A SPOR domain-containing protein from the Bacteroidota/Chlorobiota group poses a problem of mixed chemistry. At the site considered here, aromatic and aliphatic side chains lie among charged residues and accessible backbone. A binder has to cover the greasy patches while giving the polar groups partners to replace the water they lose.

Target sequence: MYTVQVGAFGRAPNALGVQRLVKKHFGTLPVFNNFQAEDKLYRVSIGKFETRKEASALRRRLLRSDSTSYAQCWVTYIKR

Starting nanobody (VHH): EVQLVESGGGLVQAGGSLRLSCVASGITIGYKPFAWYRQPPGNERDWVATIQPGHTDYADSVKGRFTVSRDNAKNTLYLQMNSLEPEDTATYYCWDAPNRIWGQGTLVTVSS

Modelled complex:
Amino acid sequence: MYTVQVGAFGRAPNALGVQRLVKKHFGTLPVFNNFQAEDKLYRVSIGKFETRKEASALRRRLLRSDSTSYAQCWVTYIKR
Amino acid sequence: EVQLVESGGGLVQAGGSLRLSCVASGITIGYKPFAWYRQPPGNERDWVATIQPGHTDYADSVKGRFTVSRDNAKNTLYLQMNSLEPEDTATYYCWDAPNRIWGQGTLVTVSS
Repeated sequence: MYTVQVGAFGRAPNALGVQRLVKKHFGTLPVFNNFQAEDKLYRVSIGKFETRKEASALRRRLLRSDSTSYAQCWVTYIKR
Repeated sequence: EVQLVESGGGLVQAGGSLRLSCVASGITIGYKPFAWYRQPPGNERDWVATIQPGHTDYADSVKGRFTVSRDNAKNTLYLQMNSLEPEDTATYYCWDAPNRIWGQGTLVTVSS
């Protein structure tokens, strides 16, 4: 499965703030906030897709909506 | 092959300043989230700062003293460290958060 990550945060409140903002603007898509033990960063991501092509399409949509806020977003693979 | 190589560490007196560099090869730094961590002797690796558009942030212990920046023309991430204290003594690492790649580390020793 593929997703679009929109940030990596050292502080939970910053990740929560971004998660809420993304949900407000893209509320029909699932929005995830996951803590990774390896780097102790909270990662906020949007969508869960079968293909990289679908995730890339969402990434382009995010950039068109706000190229500054989503400049750092990237497509990544997730298991299951 | 992607590599991150830190430099600029050394011995410095308390109250002094250092600038660390992290040069990336095999990838373009761009706008991707990068971070600095530090590992004090005998301790775990701690988050120091993350740089990303609109959401650059710092650990409370370094806020106001440290500044992270990037120079995309040189494919280099920087950590400017001012008003150094002995508790800032650590090996400093850069981290490519999207690709999950650590740098090799550079030692900073702050003496009284």

All structures and binding effects described here are predicted by computation, and none has been measured. Numbering runs sequentially along each chain and follows no antibody scheme. Mutations are always in the binder, and each variant is built on and compared with the reference, the best design so far.

Variant 1. What does P33→N/P98→L, in CDR1 and CDR3, do to the starting design?

Prediction: It scores far below the start, which remains the reference. P33 rests against target Q72 and W74, and P98 also meets W74. With both replaced, no reliable bound structure emerges. Proline offers a compact nonpolar ring and a restrained backbone, either of which might matter, but the two mutations cannot be judged separately.

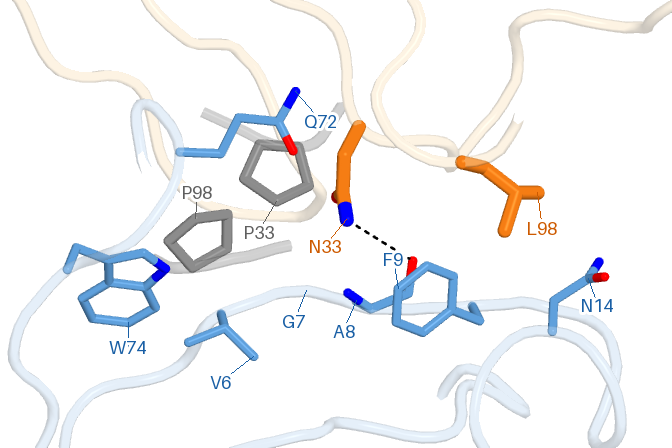
P33→N/P98→L near target Q72 and W74, with old side chains gray, new ones orange and target residues blue. In every panel, a dashed line is a polar contact in that particular model; only those that persist from model to model count as bonds in the text.

Variant 2. How does Y31→E/P33→I/Q52→L, spanning CDR1 and CDR2, compare?

Prediction: This variant scores far below the reference. Beforehand, Y31 lies against target A71, P33 meets target Q72 and W74, and Q52 hydrogen-bonds to the backbone of target A8. Leucine's side chain cannot make that bond, which may contribute, though the new complex is too uncertain to show what changes.

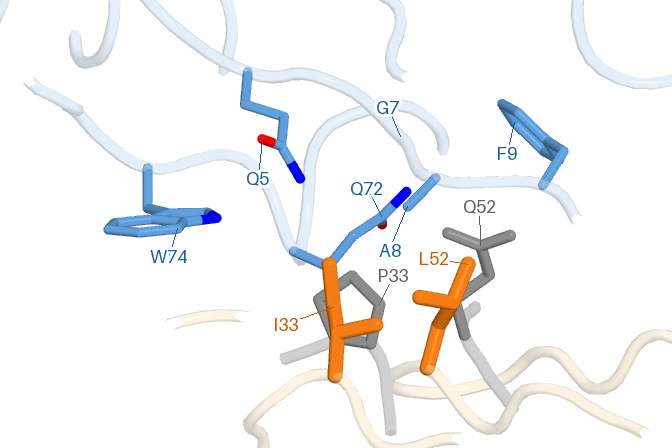
P33→I/Q52→L beside target A8, Q72 and W74.

Variant 3. What follows from P33→S/A97→P, which removes a proline from CDR1 and adds one to CDR3?

Prediction: The pair scores far below the reference and has no dependable placement on the target. Besides the packing of P33, it puts at risk a hydrogen bond from the backbone of A97 to target R43. Proline restricts backbone shape, so it could disturb that bond.

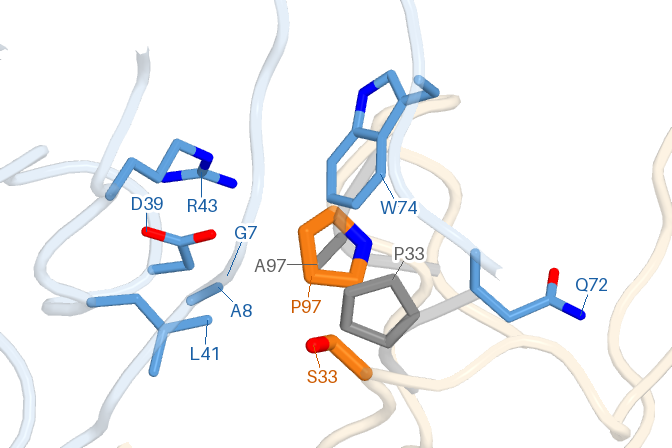
P33→S/A97→P with target R43, Q72 and W74.

Variant 4. Where does Q52→R/P98→L stand?

Prediction: It scores far below the reference. Arginine puts a longer, charged chain where glutamine bonds to the backbone of target A8, and leucine replaces the ring against target W74. Poor fit at either place is plausible, but the model gives no trustworthy new contacts.

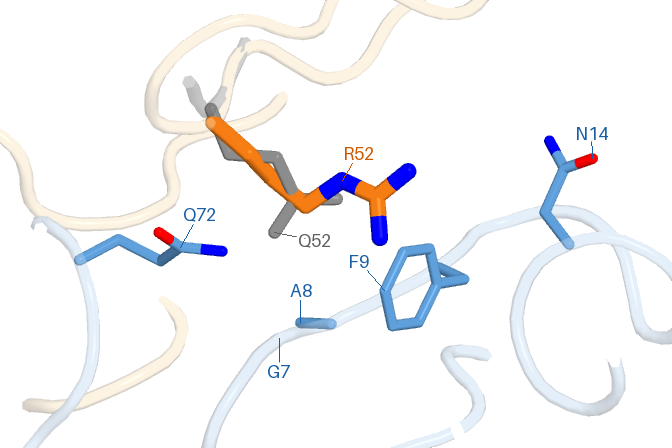
Q52→R laid onto the earlier design's pose, near target A8, F9 and Q72.

Variant 5. Suppose a CDR1 side chain grows and a CDR2 side chain shrinks: what does Y31→W/T50→A give?

Prediction: The result scores far below the reference, with its binding position unresolved. Y31 contacts target A71, whereas T50 only grazes target A8, G10 and L41. Tryptophan may be too bulky, or threonine may support the binder's own structure; these contacts do not decide the matter.

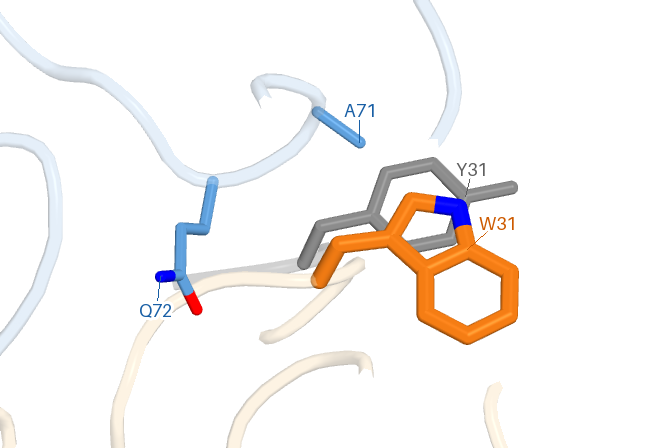
Y31→W beside target A71 and Q72.

Variant 6. What is the effect of Y31→F/P98→G?

Prediction: This combination scores far below the reference. Where Y31 sat against target A71, F31 merely brushes target Q72, and G98 keeps only a trace of proline's contact with target W74. Glycine has no side chain to lay on an indole ring, and looser packing at both positions probably explains the drop.

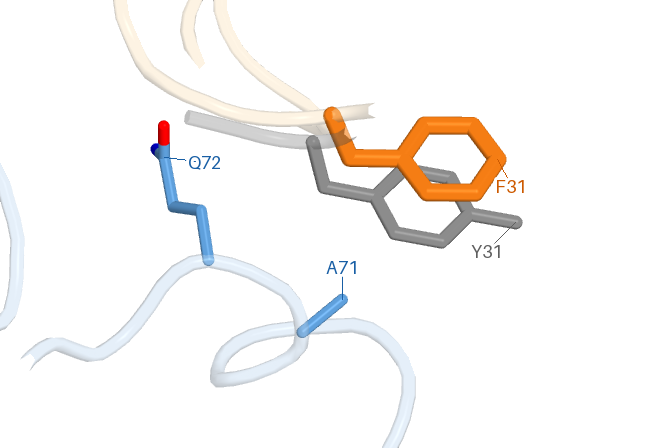
Y31→F beside target A71 and Q72.

Variant 7. How does Y31→N/D57→E, in CDR1 and CDR2, fare?

Prediction: It scores far above the reference, and both mutations are carried forward. N31 retains the contact with target A71. D57 had a salt bridge to target R11 and a hydrogen bond to target N14. E57 gives up the bridge but keeps the bond, lies against target F9 and N14, and hydrogen-bonds to the backbone of target G10 and R11. Binder Q52 also gains contact with target F9.

Glutamate's extra methylene seems to bring its carboxylate within reach of the loop's backbone NH groups, which are less mobile partners than an arginine side chain. The share owed to N31 is unknown.

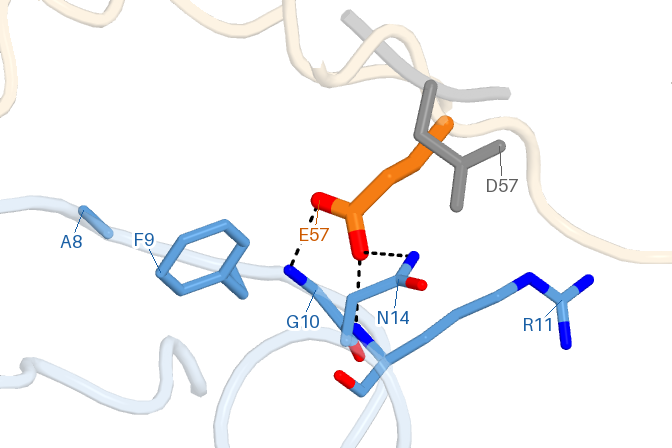
D57→E among target F9, G10, R11 and N14.

Variant 8. On this new reference, what does Q52→V/P98→G do?

Prediction: The variant scores far below it, and no convincing complex is modelled. Short, nonpolar valine cannot reproduce the bond from Q52 to the backbone of target A8 and may not reach target F9. Glycine meanwhile removes the ring that meets target W74. Either loss could be responsible.

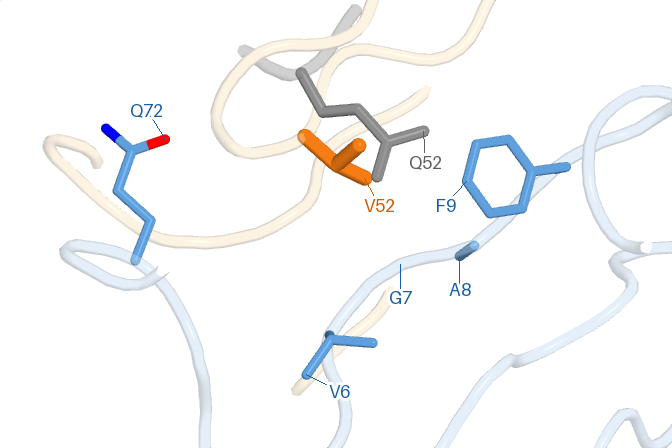
Q52→V near target A8, F9 and Q72.

Variant 9. What happens with H55→Y/P98→E, in CDR2 and CDR3?

Prediction: Together they score far below the reference. H55 touches target F9 and V18; Y55 keeps F9 but trades V18 for packing and a hydrogen bond with target N14. E98 still meets target W74. Elsewhere, binder P33 loses contact with target A8, binder Q52 leaves target F9, and the backbone of binder R45 loses its bond to target K40. These scattered losses suggest a shift in how the whole binder sits, outweighing the new bond.

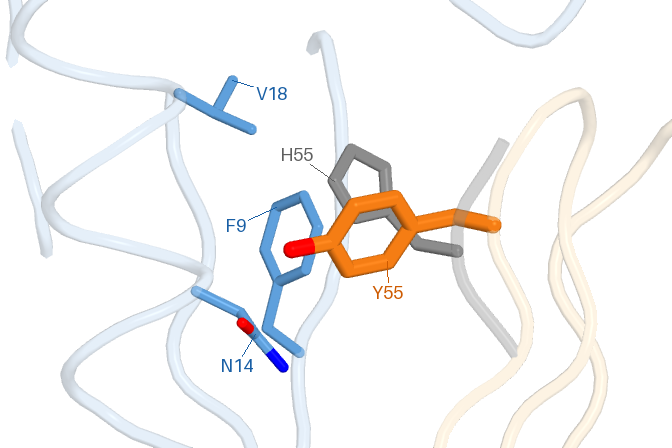
H55→Y with target F9, N14 and V18.

Variant 10. And if the pairing is H55→Y/A97→V?

Prediction: It scores about level with the reference, which is retained. Here Y55 reaches target N14 while keeping F9 and V18. V97 preserves the backbone bond to target R43 and adds nonpolar contact with target L41 and W74, and binder E57 gains packing against target R11. However, binder N31 and P33 part from target A71 and A8 respectively, so gains and losses may cancel.

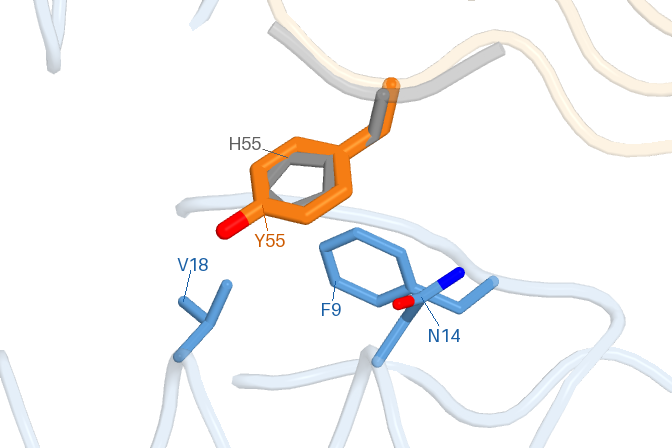
H55→Y alongside target F9, N14 and V18.

Variant 11. What comes of P53→W/A97→G, in CDR2 and CDR3?

Prediction: This design scores far below the reference and cannot be placed with confidence. P53 lies against target Q72, where a tryptophan might not fit. Glycine could in principle keep the backbone bond from position 97 to target R43, but its flexibility may loosen the loop.

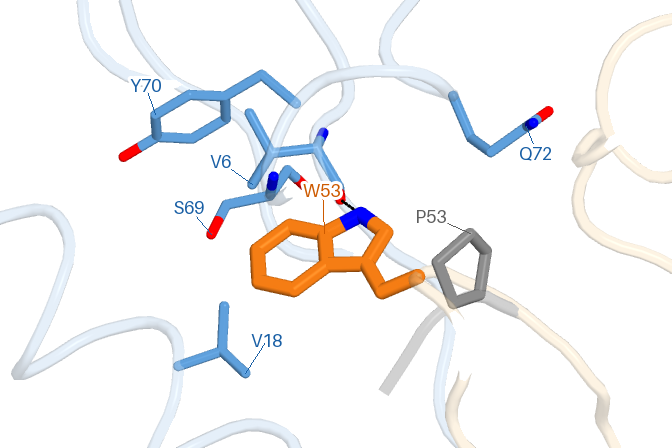
P53→W near target V18, S69, Y70 and Q72.

Variant 12. How does the design respond to T50→Q/Q52→E, both in CDR2?

Prediction: It scores far below the reference, leaving the bound arrangement uncertain. Glutamine adds length where T50 skims target A8, G10 and L41. Glutamate resembles Q52 in shape but is charged and lacks its hydrogen-bond donor, which may suit the backbone of target A8 and the ring of target F9 poorly.

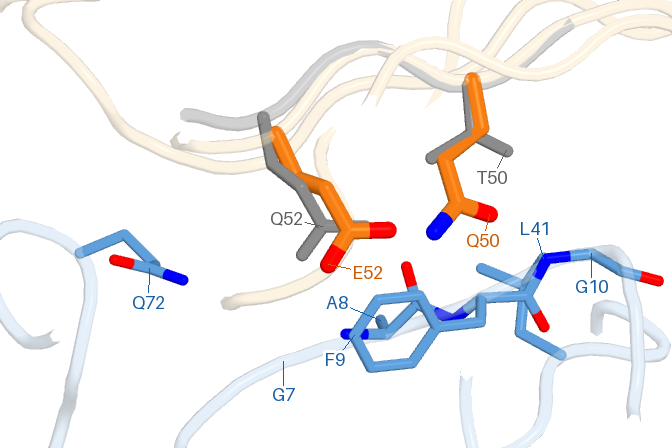
T50→Q/Q52→E laid onto the earlier design's pose, with target A8, F9, G10 and L41.

Variant 13. What results from G54→A/A97→V, in CDR2 and CDR3?

Prediction: The pair scores above the reference and replaces it. G54 had no lasting contact, whereas A54 sits against target S69 and bonds through its backbone to target Q72. V97 again adds target L41 and W74 while keeping its bond to R43. Binder Q52 exchanges target F9 for Q72, binder P53 and E57 gain packing on target A71 and R11 respectively, and binder P33 loses target A8.

Small nonpolar additions appear to fill spare room. Valine also occurs in the level-scoring variant 10, which hints at a role for A54, but neither mutation is tested alone.

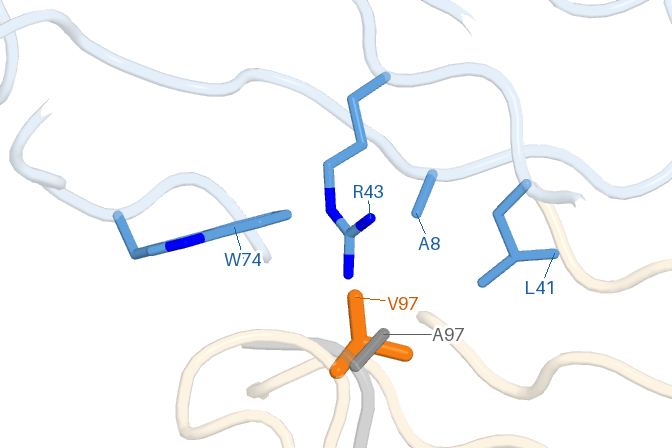
A97→V among target A8, L41, R43 and W74.

Variant 14. Where does G30→I/H55→Y/P98→E, with a mutation in each CDR, land?

Prediction: It scores above the reference, and all three mutations are kept. Position 30 has no stable target contact before or after. Y55 retains histidine's contacts with target F9 and V18 and extends its larger ring to target Q72. E98 lies against target W74 as proline did, presumably through its methylene groups.

The same mutations at 55 and 98 score far below their reference in variant 9. The difference lies in I30, A54 or V97, which may change how the loops sit. A mutation's value can depend on the sequence around it.

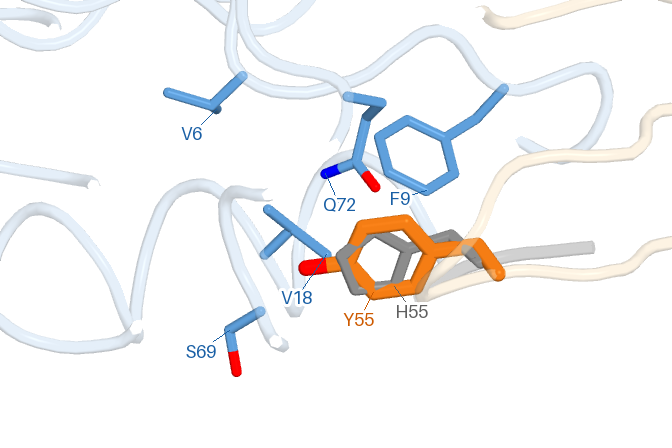
H55→Y with target F9, V18, S69 and Q72.

Variant 15. What does A54→P/Y55→M do at neighbouring CDR2 positions?

Prediction: This variant scores below the reference. P54 hardly reaches target S69 and lacks alanine's backbone bond to target Q72. M55 touches target F9 and N14, giving up V18 and Q72, and binder Q52 also leaves target Q72. The common thread, and a likely cause, is the withdrawal of CDR2 from that target glutamine.

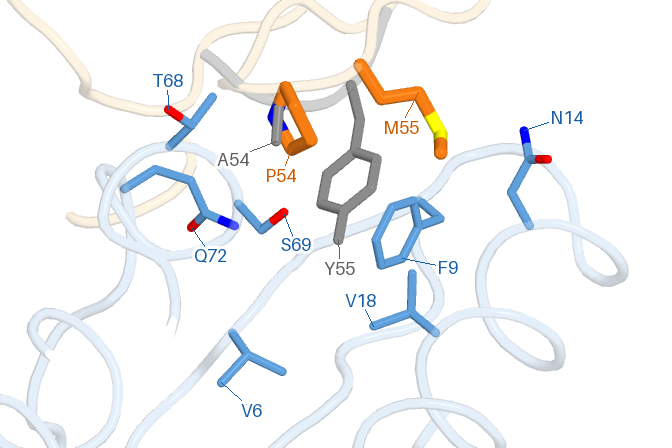
A54→P/Y55→M near target F9, N14, V18, S69 and Q72.

Variant 16. How does P33→S/E57→F compare?

Prediction: It scores far below the reference, with no credible bound structure. Serine removes the proline ring from beside target W74. Phenylalanine might still pack against target F9, but its side chain cannot supply glutamate's hydrogen bonds to target N14 and the backbone of G10 and R11. Both changes may contribute.

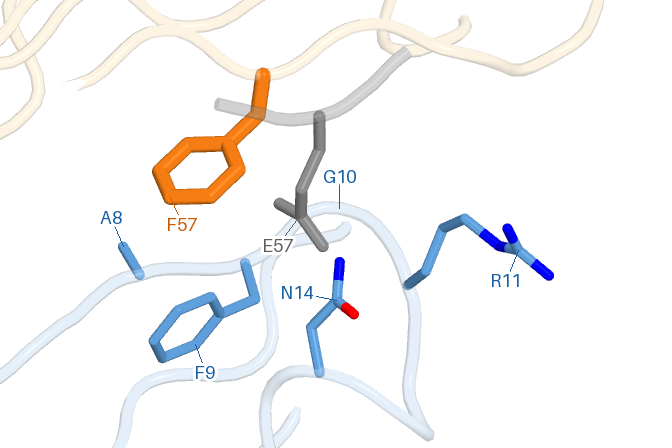
E57→F among target F9, G10, R11 and N14.

The best design overall is variant 14, which carries G30→I/Y31→N/G54→A/H55→Y/D57→E/A97→V/P98→E. It scores far above the start, and its interface is predicted with confidence.

Final sequence: EVQLVESGGGLVQAGGSLRLSCVASGITIINKPFAWYRQPPGNERDWVATIQPAYTEYADSVKGRFTVSRDNAKNTLYLQMNSLEPEDTATYYCWDVENRIWGQGTLVTVSS

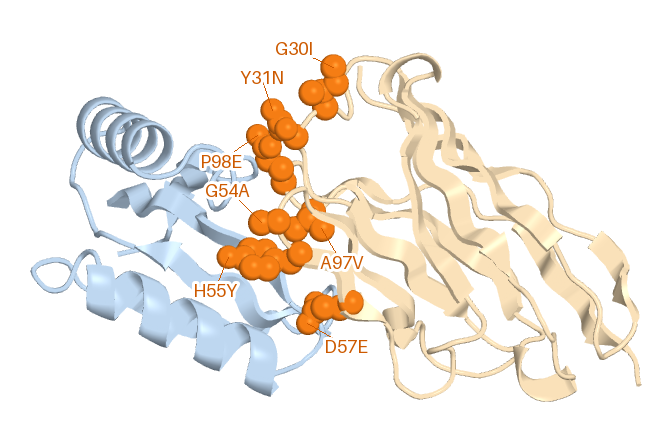
The whole final complex, with the target pale blue, the binder pale orange and side chains that differ from the start as orange spheres.

Against this target, the predictions favor a CDR2 that combines hydrogen bonds with close packing. That means glutamate at 57 for target G10, R11 and N14, glutamine at 52 for the backbone of target A8, compact P53 and A54 along target S69, A71 and Q72, and an aromatic ring at 55 over target F9 and V18. Around target W74 they favor proline at 33, a small nonpolar residue at 97 that keeps the backbone bond to target R43, and proline or, in the final setting, glutamate at 98.

Unmutated residues carry the rest of the modelled interface. Binder Y37 and W95 hydrogen-bond to target D39, binder W47, Y58 and D60 engage target R11, acidic binder E44 and D46 pair with target K40, and binder R100 pairs with target E38.

The predictions disfavor variants that replace P33, T50 or Q52, put tryptophan at 31 or 53, introduce proline at 54 or 97, or place glycine at 97 or 98, leucine at 98 or phenylalanine at 57. Each of these mutations is tested alongside others, so the cautions apply most firmly to the combinations tried.